The target was a DinB superfamily protein from Planctomycetota.

Target sequence: MLELAIKQNKFLLGYTDGLVRDVADERFTEQPLPKVNHPAWILGHLAYAGDGCVGLLGGDKTLSPEWLELFKGGTSLTDVRSNYPSKDELLASLRKRYETAQALAERITPEQAMAPNGHARLKESMPQVQDLASFLLTGHFAVHLGQLSMWRRMIGLPPMF

Starting binder sequence: SDDDEDFFFRMTMAFMMLGQYTALELAENPDEDDEEIFRRVARYVAEYLGDDEEYYEFFLFVARNFF

The two are predicted to dock like this:
Amino acid sequence: MLELAIKQNKFLLGYTDGLVRDVADERFTEQPLPKVNHPAWILGHLAYAGDGCVGLLGGDKTLSPEWLELFKGGTSLTDVRSNYPSKDELLASLRKRYETAQALAERITPEQAMAPNGHARLKESMPQVQDLASFLLTGHFAVHLGQLSMWRRMIGLPPMF
Amino acid sequence: SDDDEDFFFRMTMAFMMLGQYTALELAENPDEDDEEIFRRVARYVAEYLGDDEEYYEFFLFVARNFF
């Protein structure tokens, strides 16, 4: 079941707020290095992954096609602020999806949790719904917060933890 | 159990380290092949968890797909 993953995801959501609290909205697309993702993309991608996790857990995916095109994996970033949602929109969208995923995960049945994960690329490493859901709630989220933490350092902001 | 929770937390922190150090290495080594960076960081993070080849392979998979 997913109790530990839910607990950690609640921590990671709080840590996200901390990492961007002192970051002005207009700075969200600053790109100090072409290979390092900026906050607008990172948070939008996390919302994208959270929406996917909601779907995986039997809920309704609700992100627009435009969000999917901006934030799916492998997308090219721009440093043009107007191409991306506001800081408040990014945080609200991300929180909405992960809180929904947490609620669905709390109610998951053993049958749902043990069902085969249909993701062709990931099924060898994460064969069951619970494996991929656990990763999306924890490891995947944490990788992107690590990127965000490093982005802060690259633009000269103080460490948060 | 507390042991399981501690390990699960350490696994999550390892993924955060993967994100931090891969971003740092890409920044510090702009002329190096990305694959070499991914392998180096994935190995370093796997060693944090006890030098398991399965950890290395999964961290490398994640680096390749999320950078």

All structures and binding outcomes described here were predicted by computation, and none was measured in an experiment.

The first design combined p.Ala23Tyr, p.Leu24Ile and p.Glu32Val, and predicted affinity was essentially unchanged. Binder Tyr23 kept alanine's contact with target Met150, reached Val36 and Gln147, and hydrogen-bonded to Asn37. Binder Ala27, however, lost target Leu33 and Met154, perhaps offsetting those gains. The starting binder remained the incumbent, the best design so far.

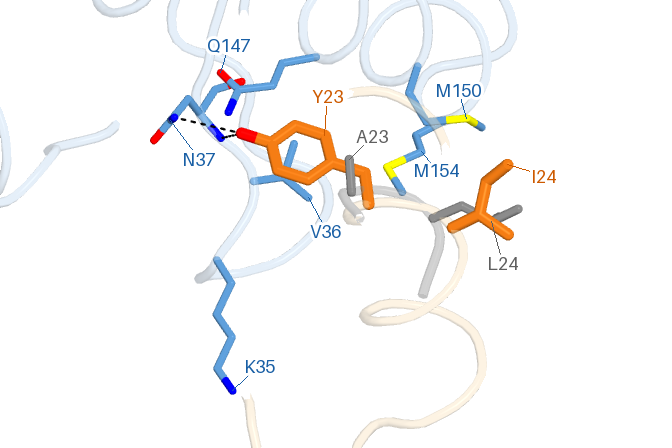
Mutations p.Ala23Tyr and p.Leu24Ile near target Val36, Asn37 and Met150, with old side chains gray, new ones orange and target residues blue. The close-ups each come from a single predicted structure, whose polar contacts are dashed; the text counts only contacts that most of the models share.

With p.Met16His and p.Glu32Gln, the modelled interaction stayed about as strong. Like methionine, binder His16 lay against target Tyr15, Ala142 and Leu145, and it added a hydrogen bond to Tyr15. Burying a polar ring may have cost what that bond supplied.

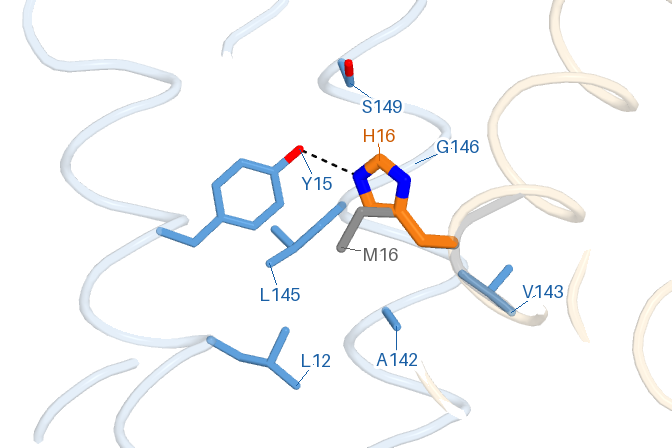
Mutation p.Met16His beside target Tyr15, Ala142 and Leu145.

Pairing p.Phe8Val with p.Leu24Phe also left predicted binding level. The binder's smaller Val8 retained target Leu4 and Gln8 but gave up Ala5 and Thr138, suggesting that the ring was dispensable. Binder Phe24, like leucine, rested only on target Met150.

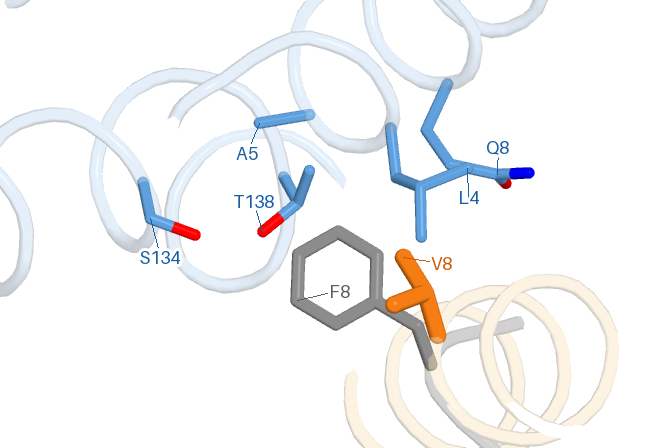
Mutation p.Phe8Val near target Leu4, Gln8 and Thr138.

The combination of p.Phe15Ser and p.Asn65Tyr was predicted to diminish binding. Binder Phe15 had covered target Phe135, Gly139 and Val143, whereas serine reached only Gly139. Binder Tyr65 settled against target Arg121, while binder Phe58 lost target Ser125 and Met126. Placing a hydroxyl by a hydrophobic patch was a plausible cause, though not an isolated one.

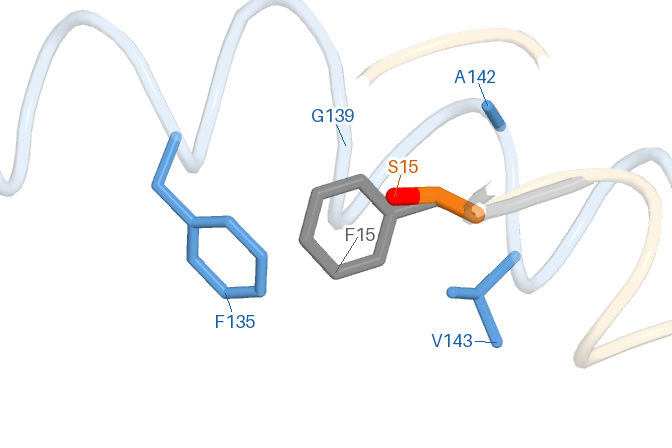
Mutation p.Phe15Ser facing target Phe135, Gly139 and Val143.

A design bearing p.Phe8Leu, p.Leu24Lys and p.Phe61Glu was expected to bind about as well as the incumbent. Binder Leu8 made the same contacts as valine had. Binder Lys24 and Glu61 still met target Met150 and Leu122, respectively, presumably through their nonpolar stems, and Glu61 added a hydrogen bond to target Ser125.

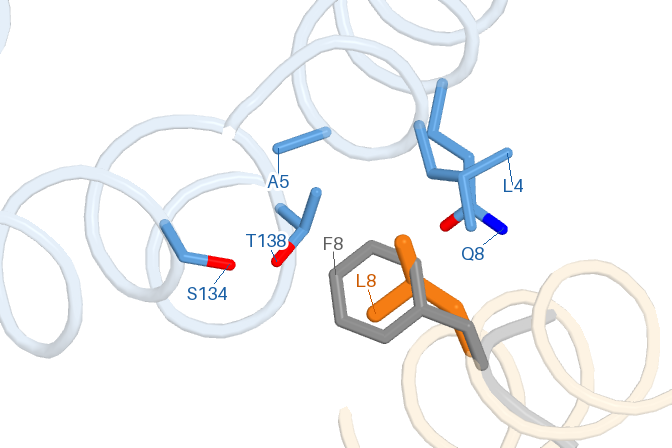
Mutation p.Phe8Leu near target Leu4 and Gln8.

Predicted affinity held steady with p.Asp34Glu, p.Phe66Trp and p.Phe67Lys. Binder Glu34 preserved the salt bridge to target Lys35. The binder's last two residues left target Phe135, His140 and Val143 and found Asn37, Trp41 and Gly74, apparently exchanging one foothold for another.

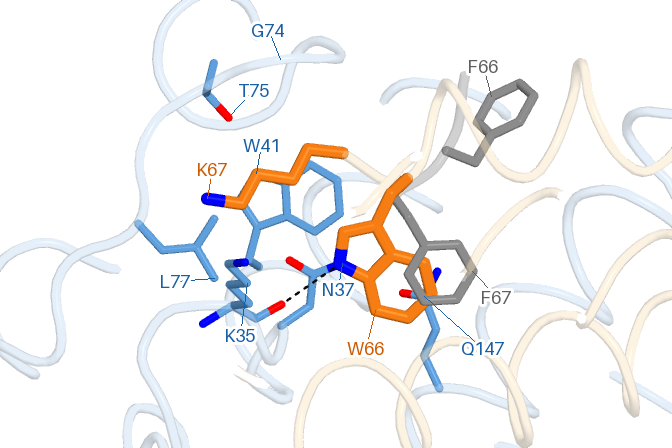
Mutations p.Phe66Trp and p.Phe67Lys near target Asn37, Trp41, Gly74 and Gln147.

The modelled interaction got weaker with p.Glu5Trp, p.Met16Leu and p.Val62Met. Binder Trp5 could not form glutamate's salt bridge to target Lys7. Binder Leu16 lost target Tyr15 and Leu145 while gaining Gly146, and binder Met62 stayed on target Phe135. Either the lost charge pair or the altered packing could have been responsible.

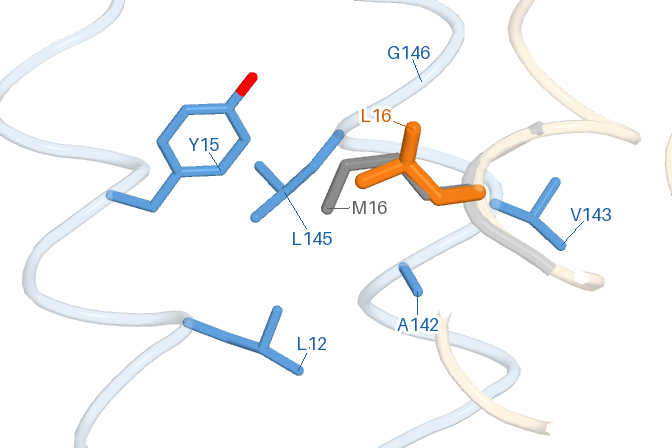
Mutation p.Met16Leu among target Tyr15, Ala142, Leu145 and Gly146.

Together, p.Glu5Thr, p.Phe9Thr and p.Gly19Tyr gave a far lower predicted affinity. No reliable binding arrangement emerged, so the new contacts were unknown. Binder Gly19 had sat just off target Val143, Gly146 and Gln147, where a tyrosine might not fit, and threonine also removed the charge at binder position 5.

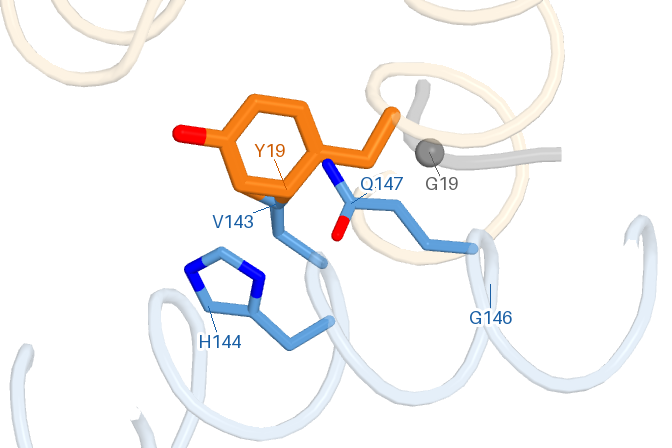
Mutation p.Gly19Tyr beside target Val143, Gly146 and Gln147.

The design with p.Glu5Ser, p.Phe8Glu and p.Phe61Met was expected to be a weaker binder. The salt bridge to target Lys7 disappeared, binder Glu8 held only target Leu4, and binder Met61 kept target Leu122. Since binder positions 8 and 61 had tolerated other changes, the missing bridge was a reasonable suspect.

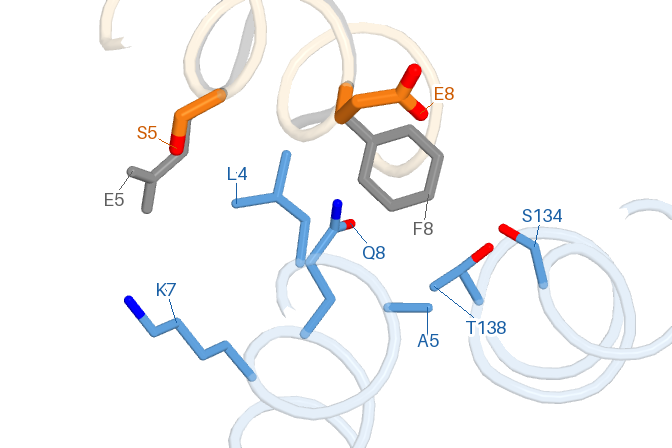
Mutations p.Phe8Glu and p.Glu5Ser near target Leu4, Lys7 and Gln8.

Introducing p.Gln20Glu and p.Ala23Thr was predicted to boost binding. Binder Gln20 had touched only target Gly146; glutamate added Met150 and a hydrogen bond to Ser149, whose hydroxyl suits a carboxylate partner. Binder Thr23 kept target Met150 and extended to Val36. Neither mutation was tested alone, and both were carried forward in the new incumbent.

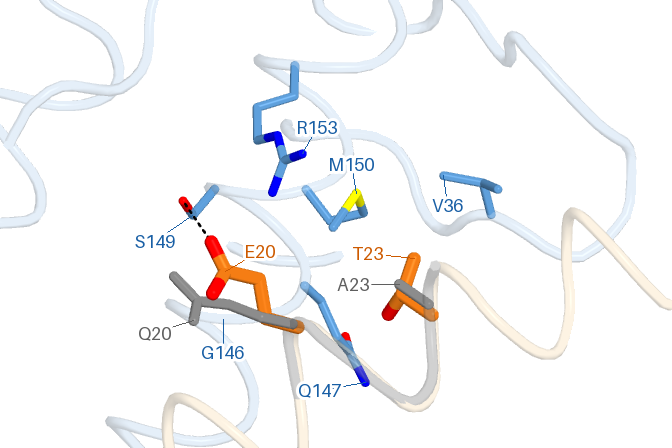
Mutations p.Gln20Glu and p.Ala23Thr near target Val36, Ser149 and Met150.

On that background, p.Phe15Ala and p.Phe66Tyr made little difference to predicted affinity. Binder Tyr66 kept target Phe135 and His140 and gained a backbone hydrogen bond with Gln147. Binder Ala15 touched only target Gly139, just as serine had, so losing the ring's contacts could not by itself explain the earlier decline.

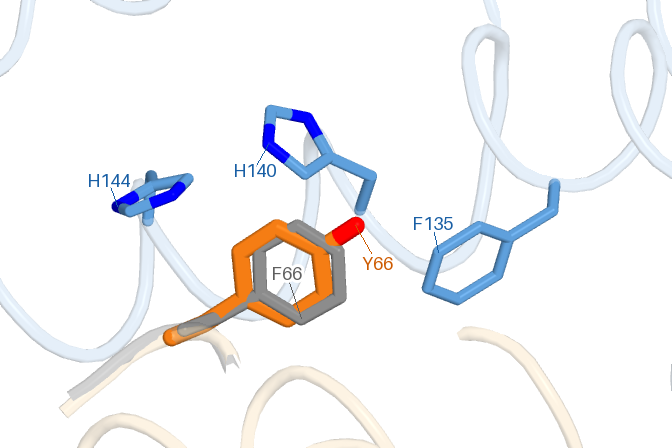
Mutation p.Phe66Tyr beside target Phe135 and His140.

Modelled binding was similarly unmoved by p.Ala27Gly, p.Phe58Trp and p.Phe61Tyr. Binder Trp58 added target Ser125 to Met126 and Phe135, and binder Tyr61 hydrogen-bonded to the backbone of target Arg121. Binder Gly27 gave up alanine's packing on target Leu33 and Met154, possibly cancelling any benefit.

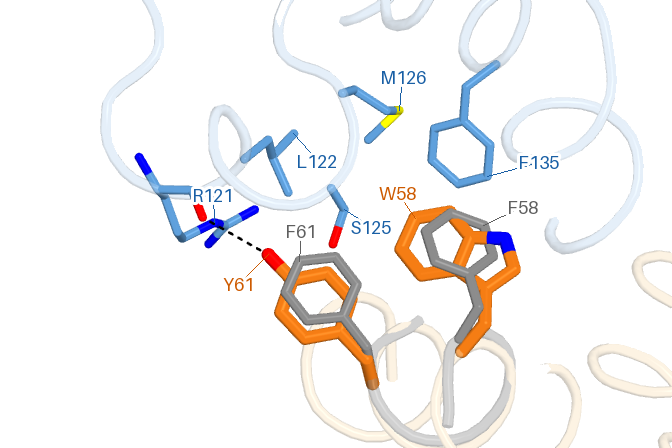
Mutations p.Phe58Trp and p.Phe61Tyr near target Arg121, Leu122, Ser125 and Phe135.

The set p.Phe9Met, p.Thr12Phe and p.Asp34Ser roughly matched the incumbent in predicted affinity. Binder Phe12 traded a hydrogen bond to target Gln8 for broader packing across Phe11, Leu12, Tyr15 and Ala142. Neither binder Met9 nor Ser34 engaged the target consistently, so the salt bridge to target Lys35 seemed expendable in this setting.

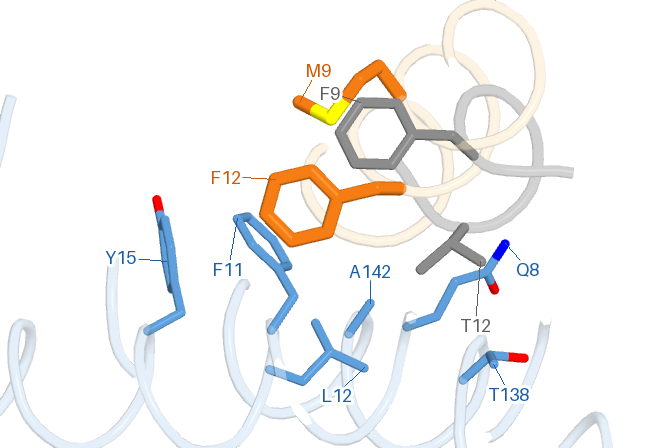
Mutations p.Thr12Phe and p.Phe9Met near target Gln8, Phe11, Leu12 and Tyr15.

No clear change in binding was predicted for p.Phe8Leu, p.Phe15Tyr and p.Phe58Ile. Binder Leu8 again kept target Leu4 and Gln8, and binder Tyr15 reproduced phenylalanine's contacts. Binder Ile58 no longer held target Met126 or Phe135, suggesting that this position contributed little.

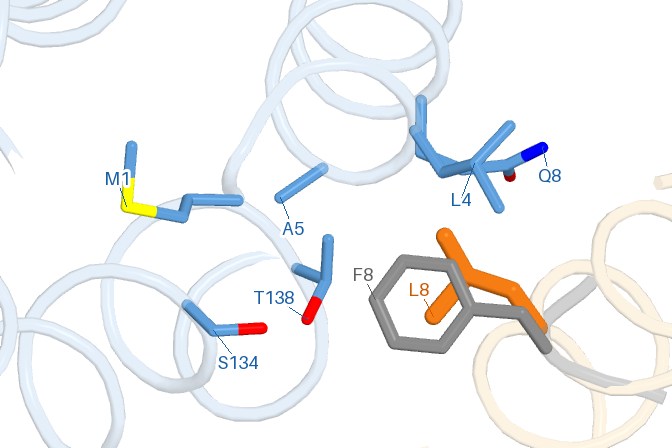
Mutation p.Phe8Leu beside target Leu4, Ala5 and Gln8.

With p.Gly19Asn and p.Phe66Val, predicted affinity was much lower. The binder could not be placed with confidence. Valine might have lost the ring's hold on target Phe135 and His140, but crowding at binder position 19 offered an explanation shared with the tyrosine design.

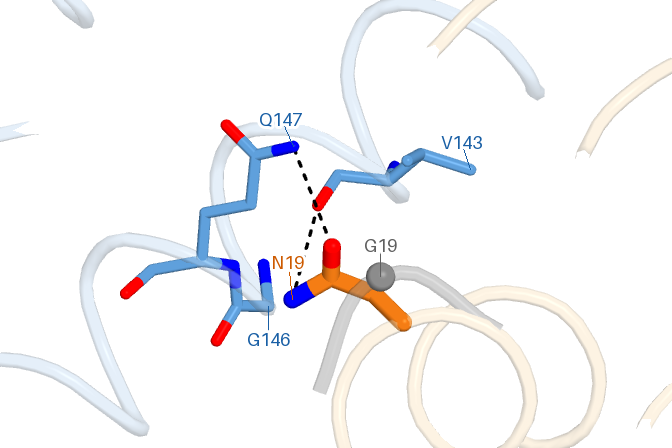
Mutation p.Gly19Asn facing target Val143, Gly146 and Gln147.

The design carrying p.Phe8Ser, p.Phe9His and p.Met16Ile was expected to be a stronger binder. Where binder Phe9 had only grazed target Gln8 and Phe11, histidine packed against both and hydrogen-bonded to Gln8. Binder Ser8 retained just target Leu4, and binder Ile16 kept target Tyr15 and Ala142 but lost Leu145. Binder Thr12 and Met13 also gained target Phe11, hinting that the helix had settled closer to it. Credit could not be divided, and all three mutations entered the new incumbent.

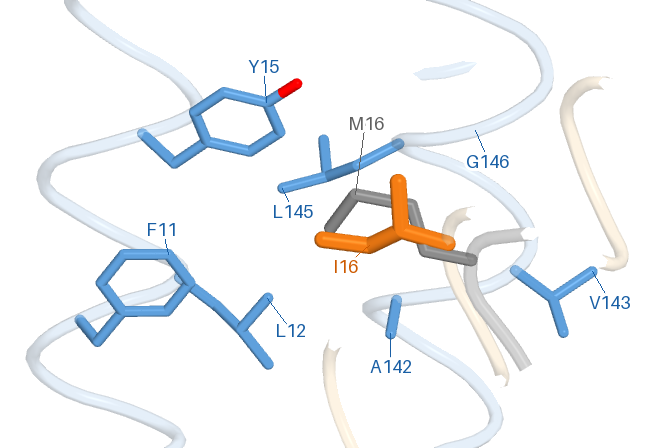
Mutation p.Met16Ile near target Phe11, Tyr15 and Ala142.

Adding p.Ile16Phe, p.Gly19Asp and p.Asp34Glu was predicted to diminish binding sharply. Again, no dependable complex was obtained. Binder Glu34 had been tolerated before, and binder Phe16 might have been too bulky beside target Tyr15. Still, every design replacing binder Gly19 had fared this way, suggesting that the facing target helix left no room for a sizeable side chain.

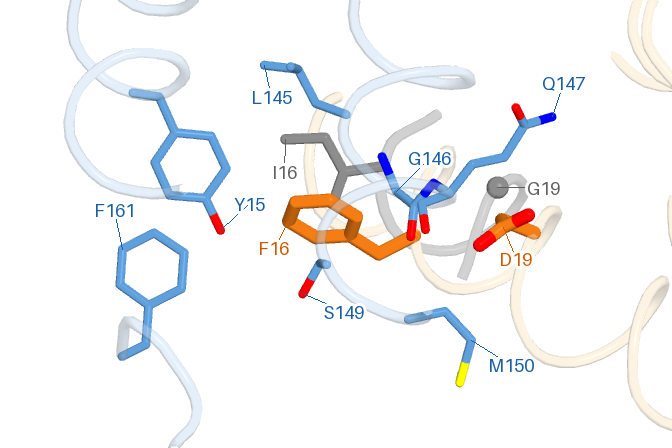
Mutations p.Ile16Phe and p.Gly19Asp near target Tyr15, Gly146 and Gln147.

The best design overall therefore carried p.Phe8Ser, p.Phe9His, p.Met16Ile, p.Gln20Glu and p.Ala23Thr. Its interface was modelled with confidence, and its predicted affinity was higher than that of the starting binder.

Best binder sequence: SDDDEDFSHRMTMAFIMLGEYTTLELAENPDEDDEEIFRRVARYVAEYLGDDEEYYEFFLFVARNFF

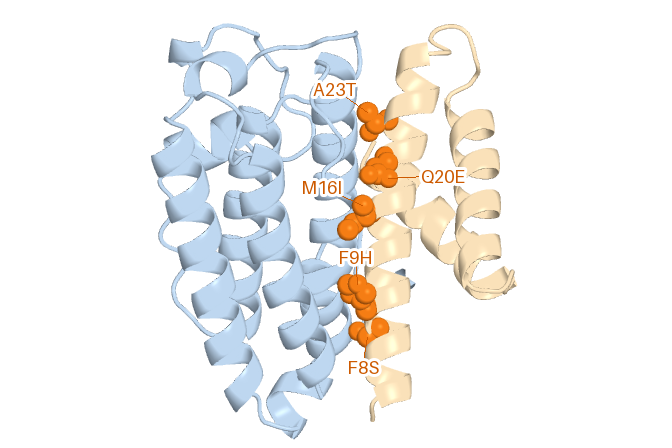
The whole final complex, with the target pale blue, the binder pale orange and side chains that differ from the start shown as orange spheres.

The predictions favored a binder whose first helix carried most of the interface, mixing nonpolar packing with well-placed polar groups. These included an acid at binder position 5 for target Lys7, histidine at 9 for target Gln8 and Phe11, and glutamate at 20 for target Ser149. A small residue sufficed at binder position 8, while isoleucine at 16 suited target Tyr15 and Ala142, and threonine at 23 suited target Val36 and Met150. Binder Phe15 and the third helix covered the hydrophobic surface around target Phe135 and Val143, although binder positions 24, 58 and 61 accepted varied side chains. With the caveat that mutations were always tested in groups, the predictions argued against removing binder Glu5, against serine at binder position 15 and, most strongly, against replacing binder Gly19 with a larger residue.